# Designing a minibinder for the strand face of a CHC2 zinc finger protein

This site asks a binder to satisfy polar and nonpolar groups that lie side by side. On the target, a zinc finger CHC2-type domain-containing protein from Planctomycetia, short strands and their connecting loops present hydrophobic side chains among asparagines, arginines and an aspartate. Covering the hydrophobic surface also strips water from its polar neighbors, which then need new hydrogen-bonding partners.

Every structure here is a prediction, and every effect comes from comparing computed interfaces, with nothing measured.

Target sequence: MIDPDRLRRVRNELPMAVLIAALGRDGPPSKIRDGRFIFLCPHCGEMDAAVNPRNNLGHCFACAKNLNTIDLVMRLGYDFVTAVAVLEGLLERHCSRRPKGGTTLPAR

Starting binder, 85 residues: MSPEQKAIKAVIKAAKRLGRKYRKGVKAGKNPERPILMELAFAIQDIFEEHGVYFDSLMDKVFLAAKALILEGKEEALYRLAKEQ

The starting binder meets the target mainly through helix 2, with further contacts from the following loop and helix 3. Each trial mutates the current lead, meaning the best design so far, and is compared with it. All mutations are in the binder.

## Helix 2 against the target's strands

Trial 1 makes Phe42Val in helix 2, replacing a ring that rests against the target's Val51 and Asn52. The variant ranks lower than the starting design. Its placement on the target is too uncertain to assign new contacts. Valine is still hydrophobic, but it probably cannot reach the surface that phenylalanine covers, and its branched side chain is less suited to a helix.

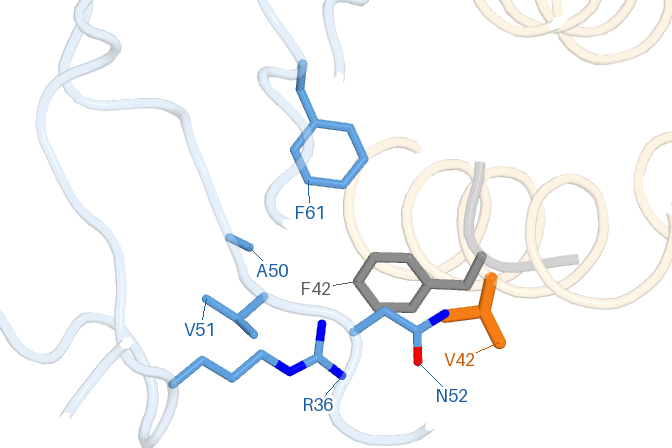
Phe42Val near the target's Val51 and Asn52, with the old side chain in gray, the new one in orange and target residues in blue. Throughout, dashed lines are the polar contacts of just the one model drawn; a bond that most other predictions lack is treated as absent in the text.

One turn along, the binder's Asp46 forms a hydrogen bond with target Asn52 and a salt bridge with target Arg54. Trial 2 introduces Asp46Pro, and predicted affinity falls sharply. No reliable binding arrangement emerges. Proline can supply neither interaction and also lacks the backbone NH that a helix uses, so lost polar contacts and a distorted helix are both plausible causes.

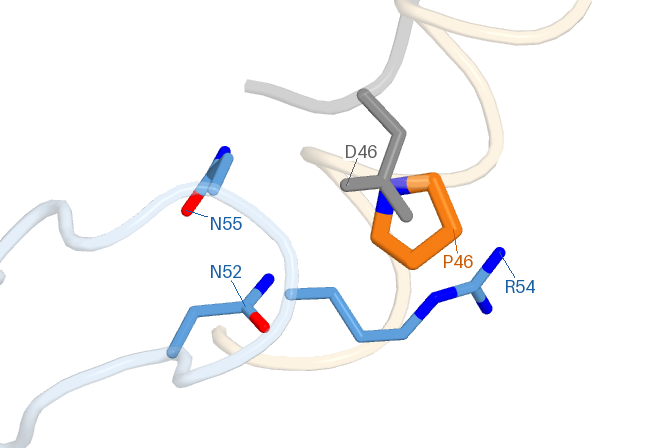
Asp46Pro beside the target's Asn52, Arg54 and Asn55.

Trial 3, Met38Trp, changes a helix 2 residue that lies against the target's Arg36 and Phe61. The mutation is computed to be unfavorable, and the resulting complex is poorly defined. Methionine can bend to fit between its neighbors, whereas the broad, rigid indole of tryptophan may need more room than they leave.

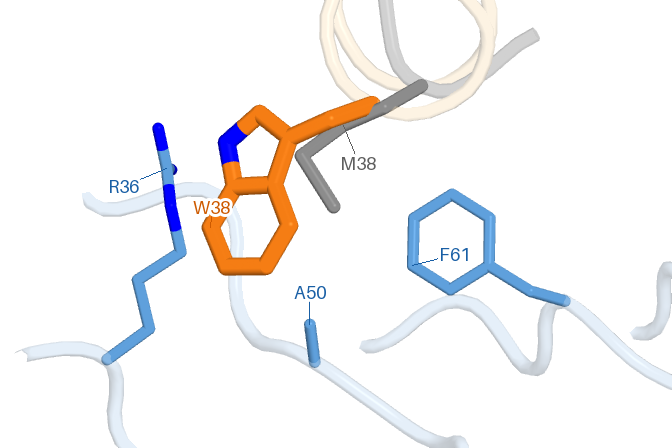
Met38Trp with the target's Arg36, Ala50 and Phe61.

In trial 4, Ala41Tyr replaces a methyl group on helix 2 that touches the target's His59 and Phe61. This variant underperforms in silico. The tyrosine's contacts cannot be read with confidence, but a long aromatic side chain with a polar tip may fit poorly where the helix comes so close to the target.

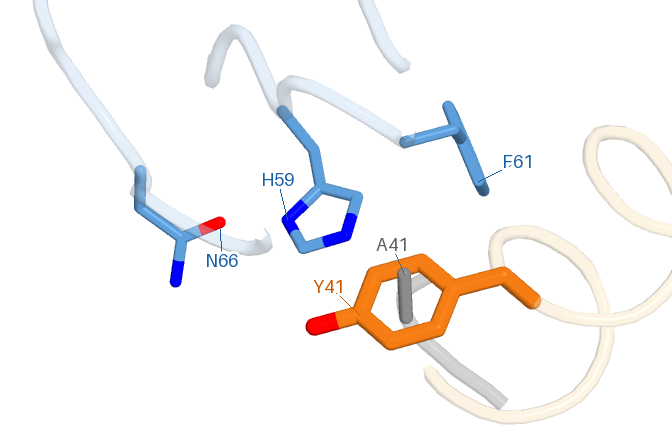
Ala41Tyr with the target's His59, Phe61 and Asn66.

Trial 5 makes Asp46Tyr, again changing the binder's partner for target Asn52 and Arg54. The design ranks far lower, with no dependable position on the target. Tyrosine has an ordinary backbone, so the helix-breaking character of proline cannot account for both results at this position. The simplest shared explanation is loss of the compact carboxylate, which can accept a hydrogen bond while pairing with arginine.

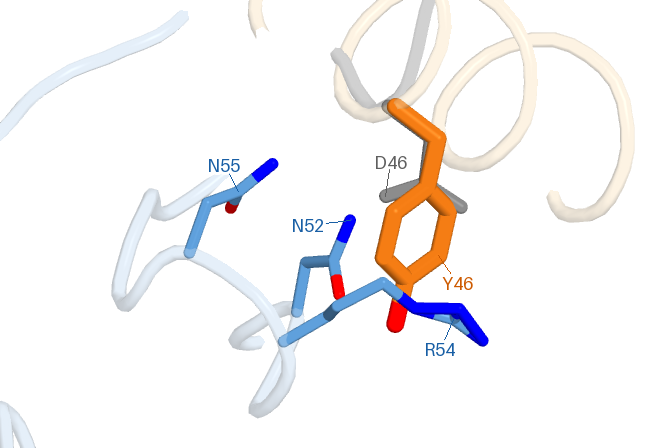
Asp46Tyr, laid onto the earlier design's pose, near the target's Asn52, Arg54 and Asn55.

Trial 6 places Ala41His where the alanine meets the target's His59 and Phe61. Predicted affinity is much lower, and the bound geometry is uncertain. Histidine is smaller than tyrosine yet costs more, which suggests that size is only part of the problem: its ring nitrogens may be shielded from water without finding partners. The starting design remains the current lead.

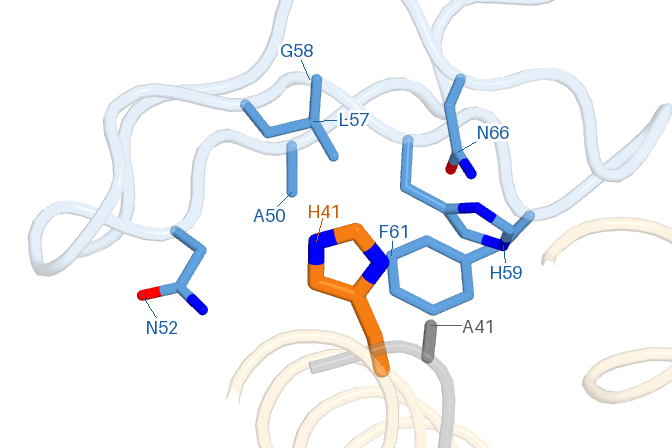
Ala41His among target residues including His59, Phe61 and Asn66.

## Helix 3 and the flanks of helix 2

Trial 7 combines Leu40Ile in helix 2 with Phe63Tyr in helix 3. The leucine has no consistent contact with the target, while the phenylalanine lies against target His59 and Ala64. Predicted affinity rises sharply, and both mutations are carried forward in the current lead.

The binder's Ile40 still makes no steady contact, and its Tyr63 keeps the old ring's partners. The new interactions appear elsewhere: binder Arg34 settles against target Phe61, and binder Asp60 hydrogen-bonds to both the side chain and the backbone of target Asn66. A small adjustment in how the helices sit could explain this, but neither mutation can be credited separately.

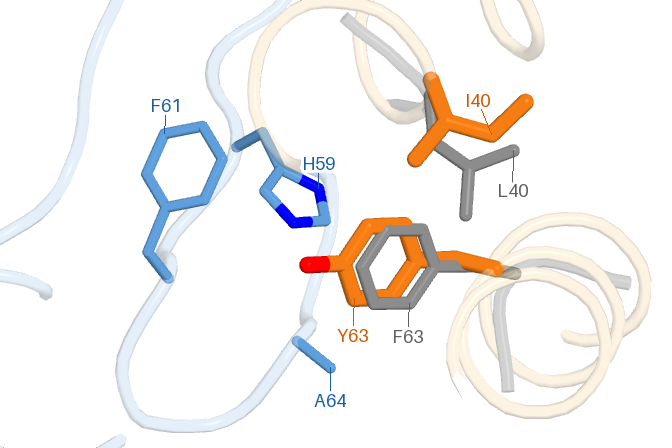
Phe63Tyr and Leu40Ile, with the target's His59, Phe61 and Ala64.

Trial 8 pairs Leu37Tyr with Phe42Asp, both in helix 2. The leucine only grazes target Phe61. The phenylalanine covers target Val51 and Asn52, and its backbone hydrogen-bonds to that asparagine. The pair is computed to be strongly unfavorable.

This happens despite some attractive new contacts. Binder Tyr37 leans on target Phe61, binder Asp42 forms a salt bridge with target Arg36 while keeping the asparagine contacts, and binder Glu49 gains a hydrogen bond to target Asn12. However, contact with target Val51 is gone. Trading an aromatic ring for a charge that is costly to remove from water may outweigh the gains. That would agree with Phe42Val, although Leu37Tyr could also contribute.

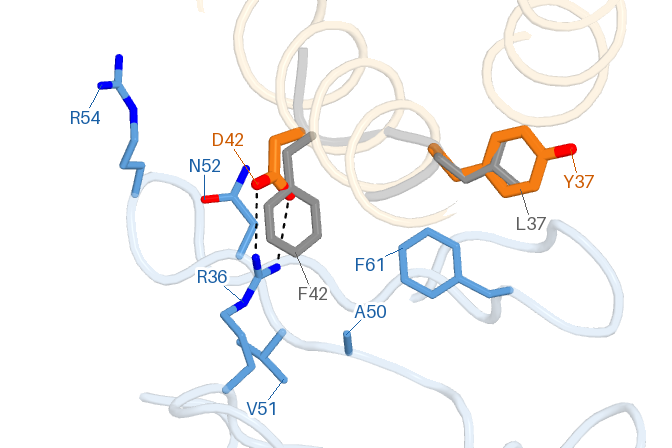
Phe42Asp and Leu37Tyr near the target's Arg36, Val51, Asn52 and Phe61.

Trial 9 makes Glu49Pro in helix 2 and Phe55Asp in the following loop. The glutamate brushes the target's Arg54 and Asn55. The phenylalanine touches target Leu57 in the starting design but has no steady partner in the current lead. The variant ranks far lower.

Neither new residue engages the target. Binder Gln45 gains a hydrogen bond from its backbone to target Asn55 and a contact with target Asn66, but that same Asn66 loses its contact with binder Met59 and its hydrogen bonds to binder Asp60. A proline late in helix 2, a new charge in the loop, or both may shift helix 3 out of position.

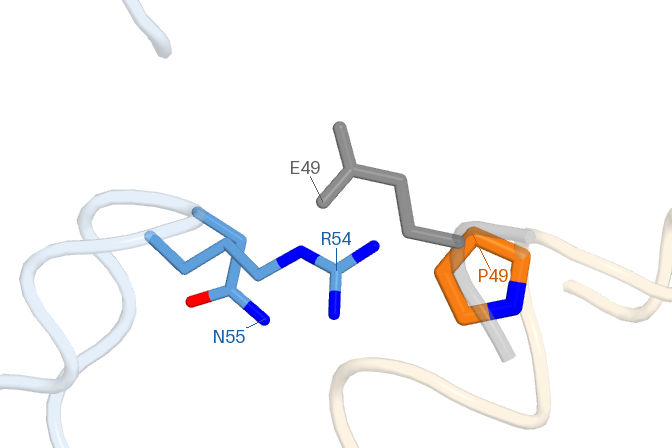
Glu49Pro beside the target's Arg54 and Asn55.

## The His59 and Phe61 patch and the target surface around Asn66

Trial 10 brings Ala41Arg to the helix 2 position facing the target's His59 and Phe61. It underperforms heavily in silico, and the prediction does not settle on a trustworthy complex. Arginine adds length and a charge that needs water or an acidic partner, and this close contact probably offers neither.

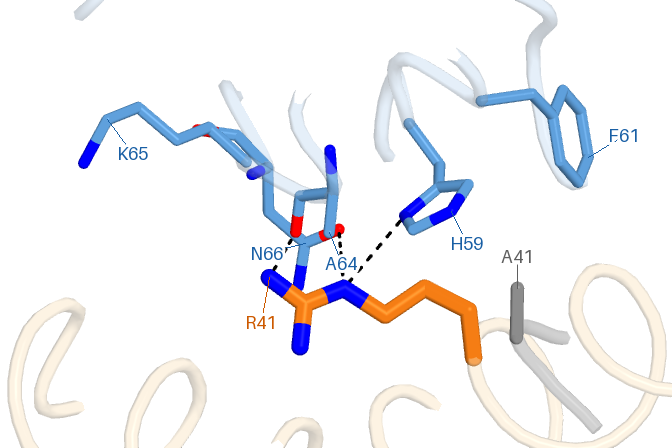
Ala41Arg with the target's His59, Phe61, Ala64, Lys65 and Asn66.

In trial 11, Ala41Ser adds just a hydroxyl to the methyl group touching those same target rings. Predicted affinity falls steeply, again without an interpretable bound structure. Crowding is an unlikely explanation for so small a change. More probably the position tolerates polar groups poorly, and serine's weaker preference for helices may add to the cost.

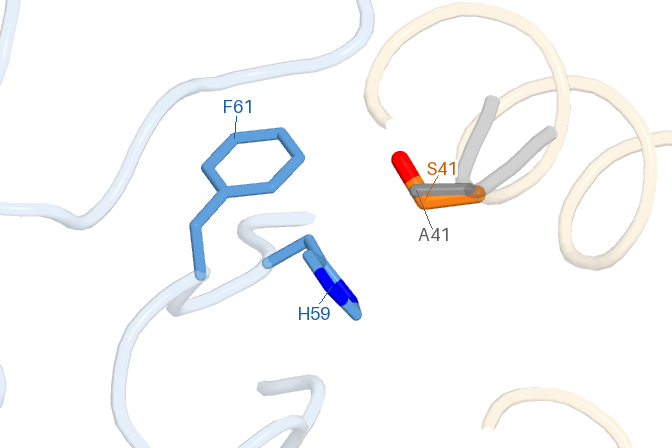
Ala41Ser facing the target's His59 and Phe61.

Trial 12 makes Asp56Leu at the beginning of helix 3, where the aspartate has no lasting contact with the target. The variant ranks higher and becomes the current lead. The leucine reaches the target's Leu67 and Asn68, so the likely benefit is extra buried nonpolar surface at a position that previously held only a charge with no target partner.

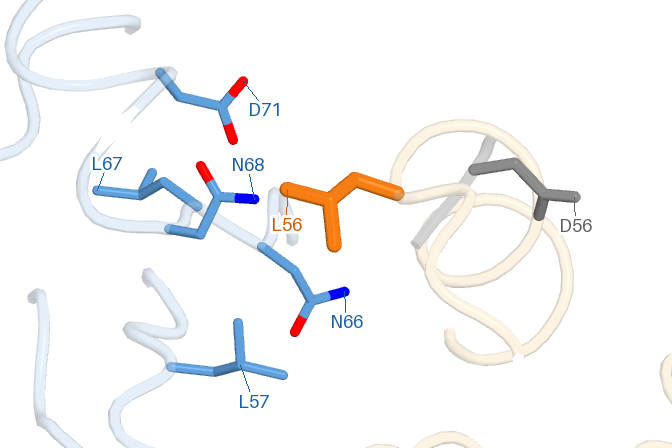
Asp56Leu with the target's Leu57, Asn66, Leu67, Asn68 and Asp71.

Trial 13, Ala41Ile, changes the alanine that still sits against the target's His59 and Phe61. Predicted affinity is essentially unchanged, so alanine stays. Isoleucine touches both rings, while binder Gln45 loses its hydrogen bond to the backbone of target Gly58 and binder Asp60 loses contact with target Lys65. The position can apparently accept a larger aliphatic group, perhaps with added burial offsetting those losses. Set beside serine, this suggests that nonpolar character matters more here than minimal size.

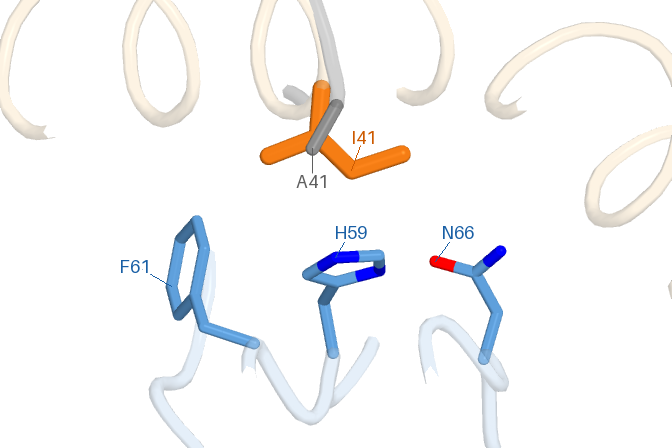
Ala41Ile near the target's His59, Phe61 and Asn66.

## The polar center and the rim

Trial 14 combines Arg17Lys in helix 1, where the arginine has no regular target contact, with Met38Ile, where the methionine meets target Arg36 and Phe61. The design ranks about level with the current lead, and neither mutation is kept. The lysine remains unengaged, the isoleucine retains both of methionine's partners, and binder Leu37 gains contact with target Phe61. A medium-sized aliphatic side chain seems able to stand in for methionine, at least in this pairing.

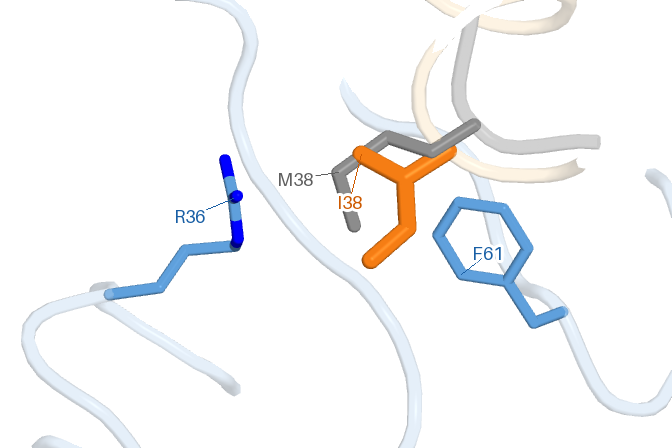
Met38Ile beside the target's Arg36 and Phe61.

Trial 15 makes Gln45Lys in helix 2. The glutamine lies against target Leu57 and hydrogen-bonds to the target's Asn52, Asn66 and Gly58 backbone. The change is computed to be highly unfavorable and leaves the binder's placement unresolved. A glutamine amide both donates and accepts hydrogen bonds, whereas lysine's ammonium group only donates. Lysine therefore probably breaks the network while bringing an unpaired charge into the interface.

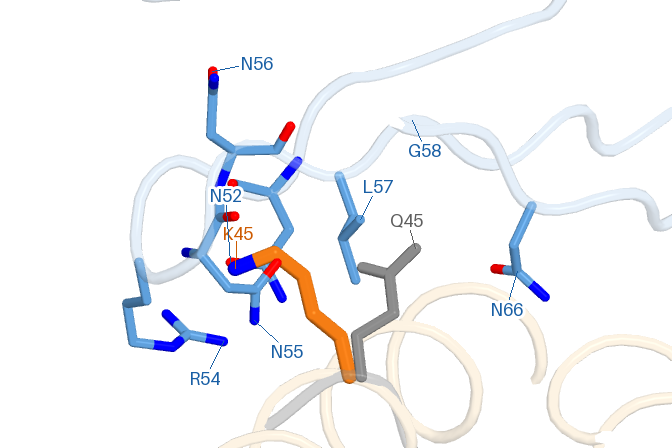
Gln45Lys, laid onto the earlier design's pose, near the target's Asn52, Leu57, Gly58 and Asn66.

In trial 16, Glu49Ile replaces a glutamate late in helix 2 that now rests on target Asn55. The variant outperforms the current lead in silico and takes its place. Isoleucine keeps that contact, and others appear elsewhere: binder Phe42 extends to target Ala50, while binder Tyr54 meets target Leu57 and hydrogen-bonds to target Asn68. An uncharged side chain may be easier to bury at this edge, letting the adjoining loop settle closer.

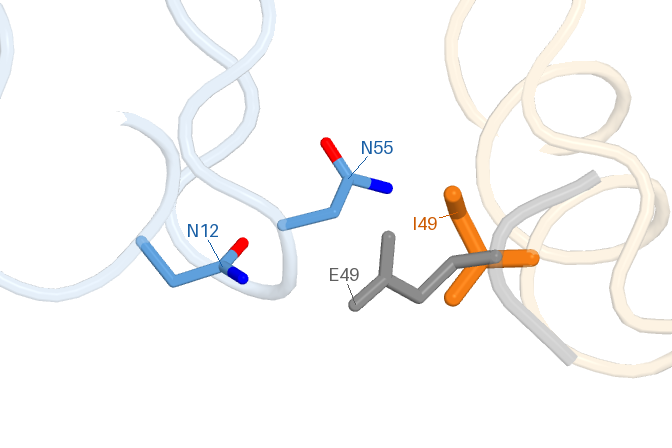
Glu49Ile with the target's Asn12 and Asn55.

Trial 17 makes Leu64Ile in helix 3, at a binder residue that touches the target's Ala64. The mutation is computed to be about neutral and is not retained. Isoleucine reaches the same alanine, suggesting that this small contact is indifferent to where the side chain branches.

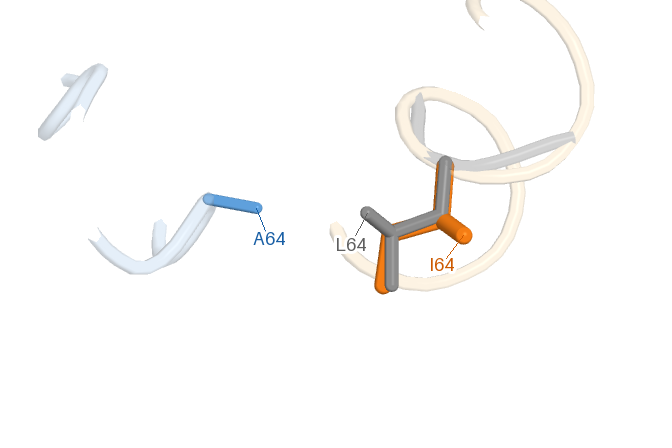
The binder's Leu64Ile next to the target's Ala64.

Trial 18 introduces Ala10Lys in helix 1, where the alanine lies away from the target. Predicted affinity holds roughly steady, and the current lead stands. The lysine finds no target partner either, as expected for a position outside the interface.

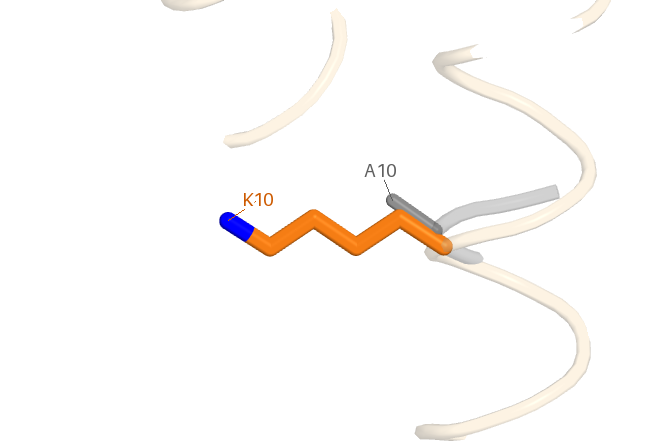
Ala10Lys, with no target residue close enough to be drawn.

Trial 19, Met38Lys, changes the methionine lying against the target's Arg36 and Phe61. The variant ranks about the same, so methionine remains. Lysine preserves the contact with the phenylalanine but puts its positive charge near the arginine. The contacts alone do not explain why this carries no clear penalty, though the flexible chain may leave its charged tip in water.

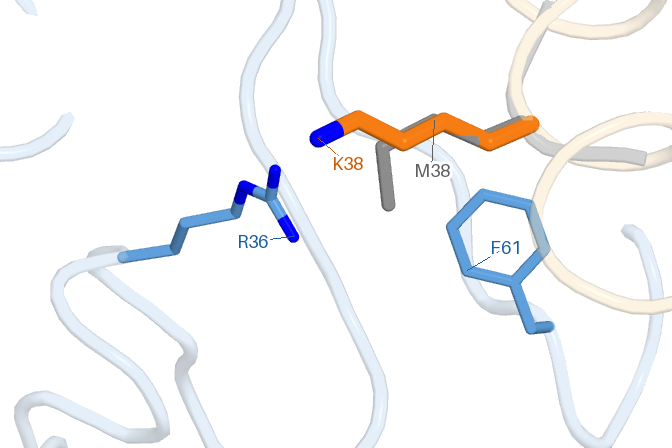
Met38Lys near the target's Arg36 and Phe61.

## The whole interface

The best design overall is the one from trial 16, carrying Leu40Ile, Glu49Ile, Asp56Leu and Phe63Tyr. It ranks far higher than the starting design, and its interface is predicted with confidence.

Final binder sequence: MSPEQKAIKAVIKAAKRLGRKYRKGVKAGKNPERPILMEIAFAIQDIFIEHGVYFLSLMDKVYLAAKALILEGKEEALYRLAKEQ

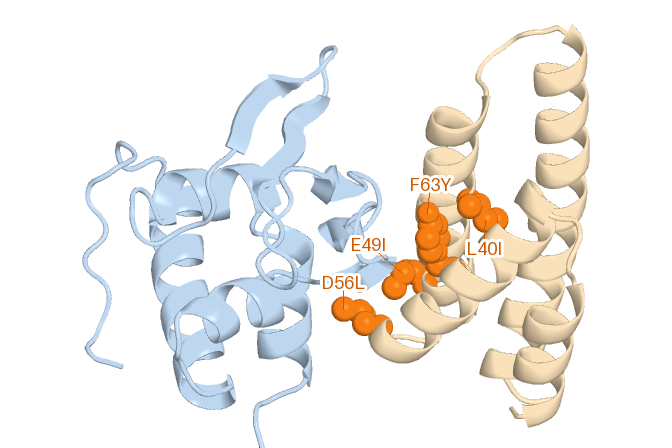
The final complex, with the target in pale blue, the binder in pale orange and side chains that differ from the start as orange spheres.

The predictions favor a polar center on helix 2 with nonpolar contacts around it. Binder Gln45 supplies a neutral amide to the target's Asn52, Asn66 and Gly58 backbone, and binder Asp46 supplies a carboxylate to target Asn52, Arg54 and Asn55. Beside them, binder position 42 does best with phenylalanine over target Ala50, Val51 and Asn52. Position 41 suits an aliphatic side chain, alanine or isoleucine, against target His59 and Phe61. Position 38 is more permissive, accepting methionine, isoleucine or lysine.

Farther out, the predictions favor hydrophobic side chains over acidic ones at binder positions 49 and 56, facing target Asn55 and Leu67 respectively. The best design also holds target Asn66 with binder Met59 and Asp60, and keeps binder Tyr63 with Ile40, whose benefit is computed only as a pair.

The changes to avoid in the binder are polar, charged or aromatic residues at 41, a smaller side chain at 42, lysine at 45, loss of the carboxylate at 46 and tryptophan at 38. The combinations of Leu37Tyr with Phe42Asp and of Glu49Pro with Phe55Asp are also predicted to weaken binding greatly, even though each creates new polar contacts.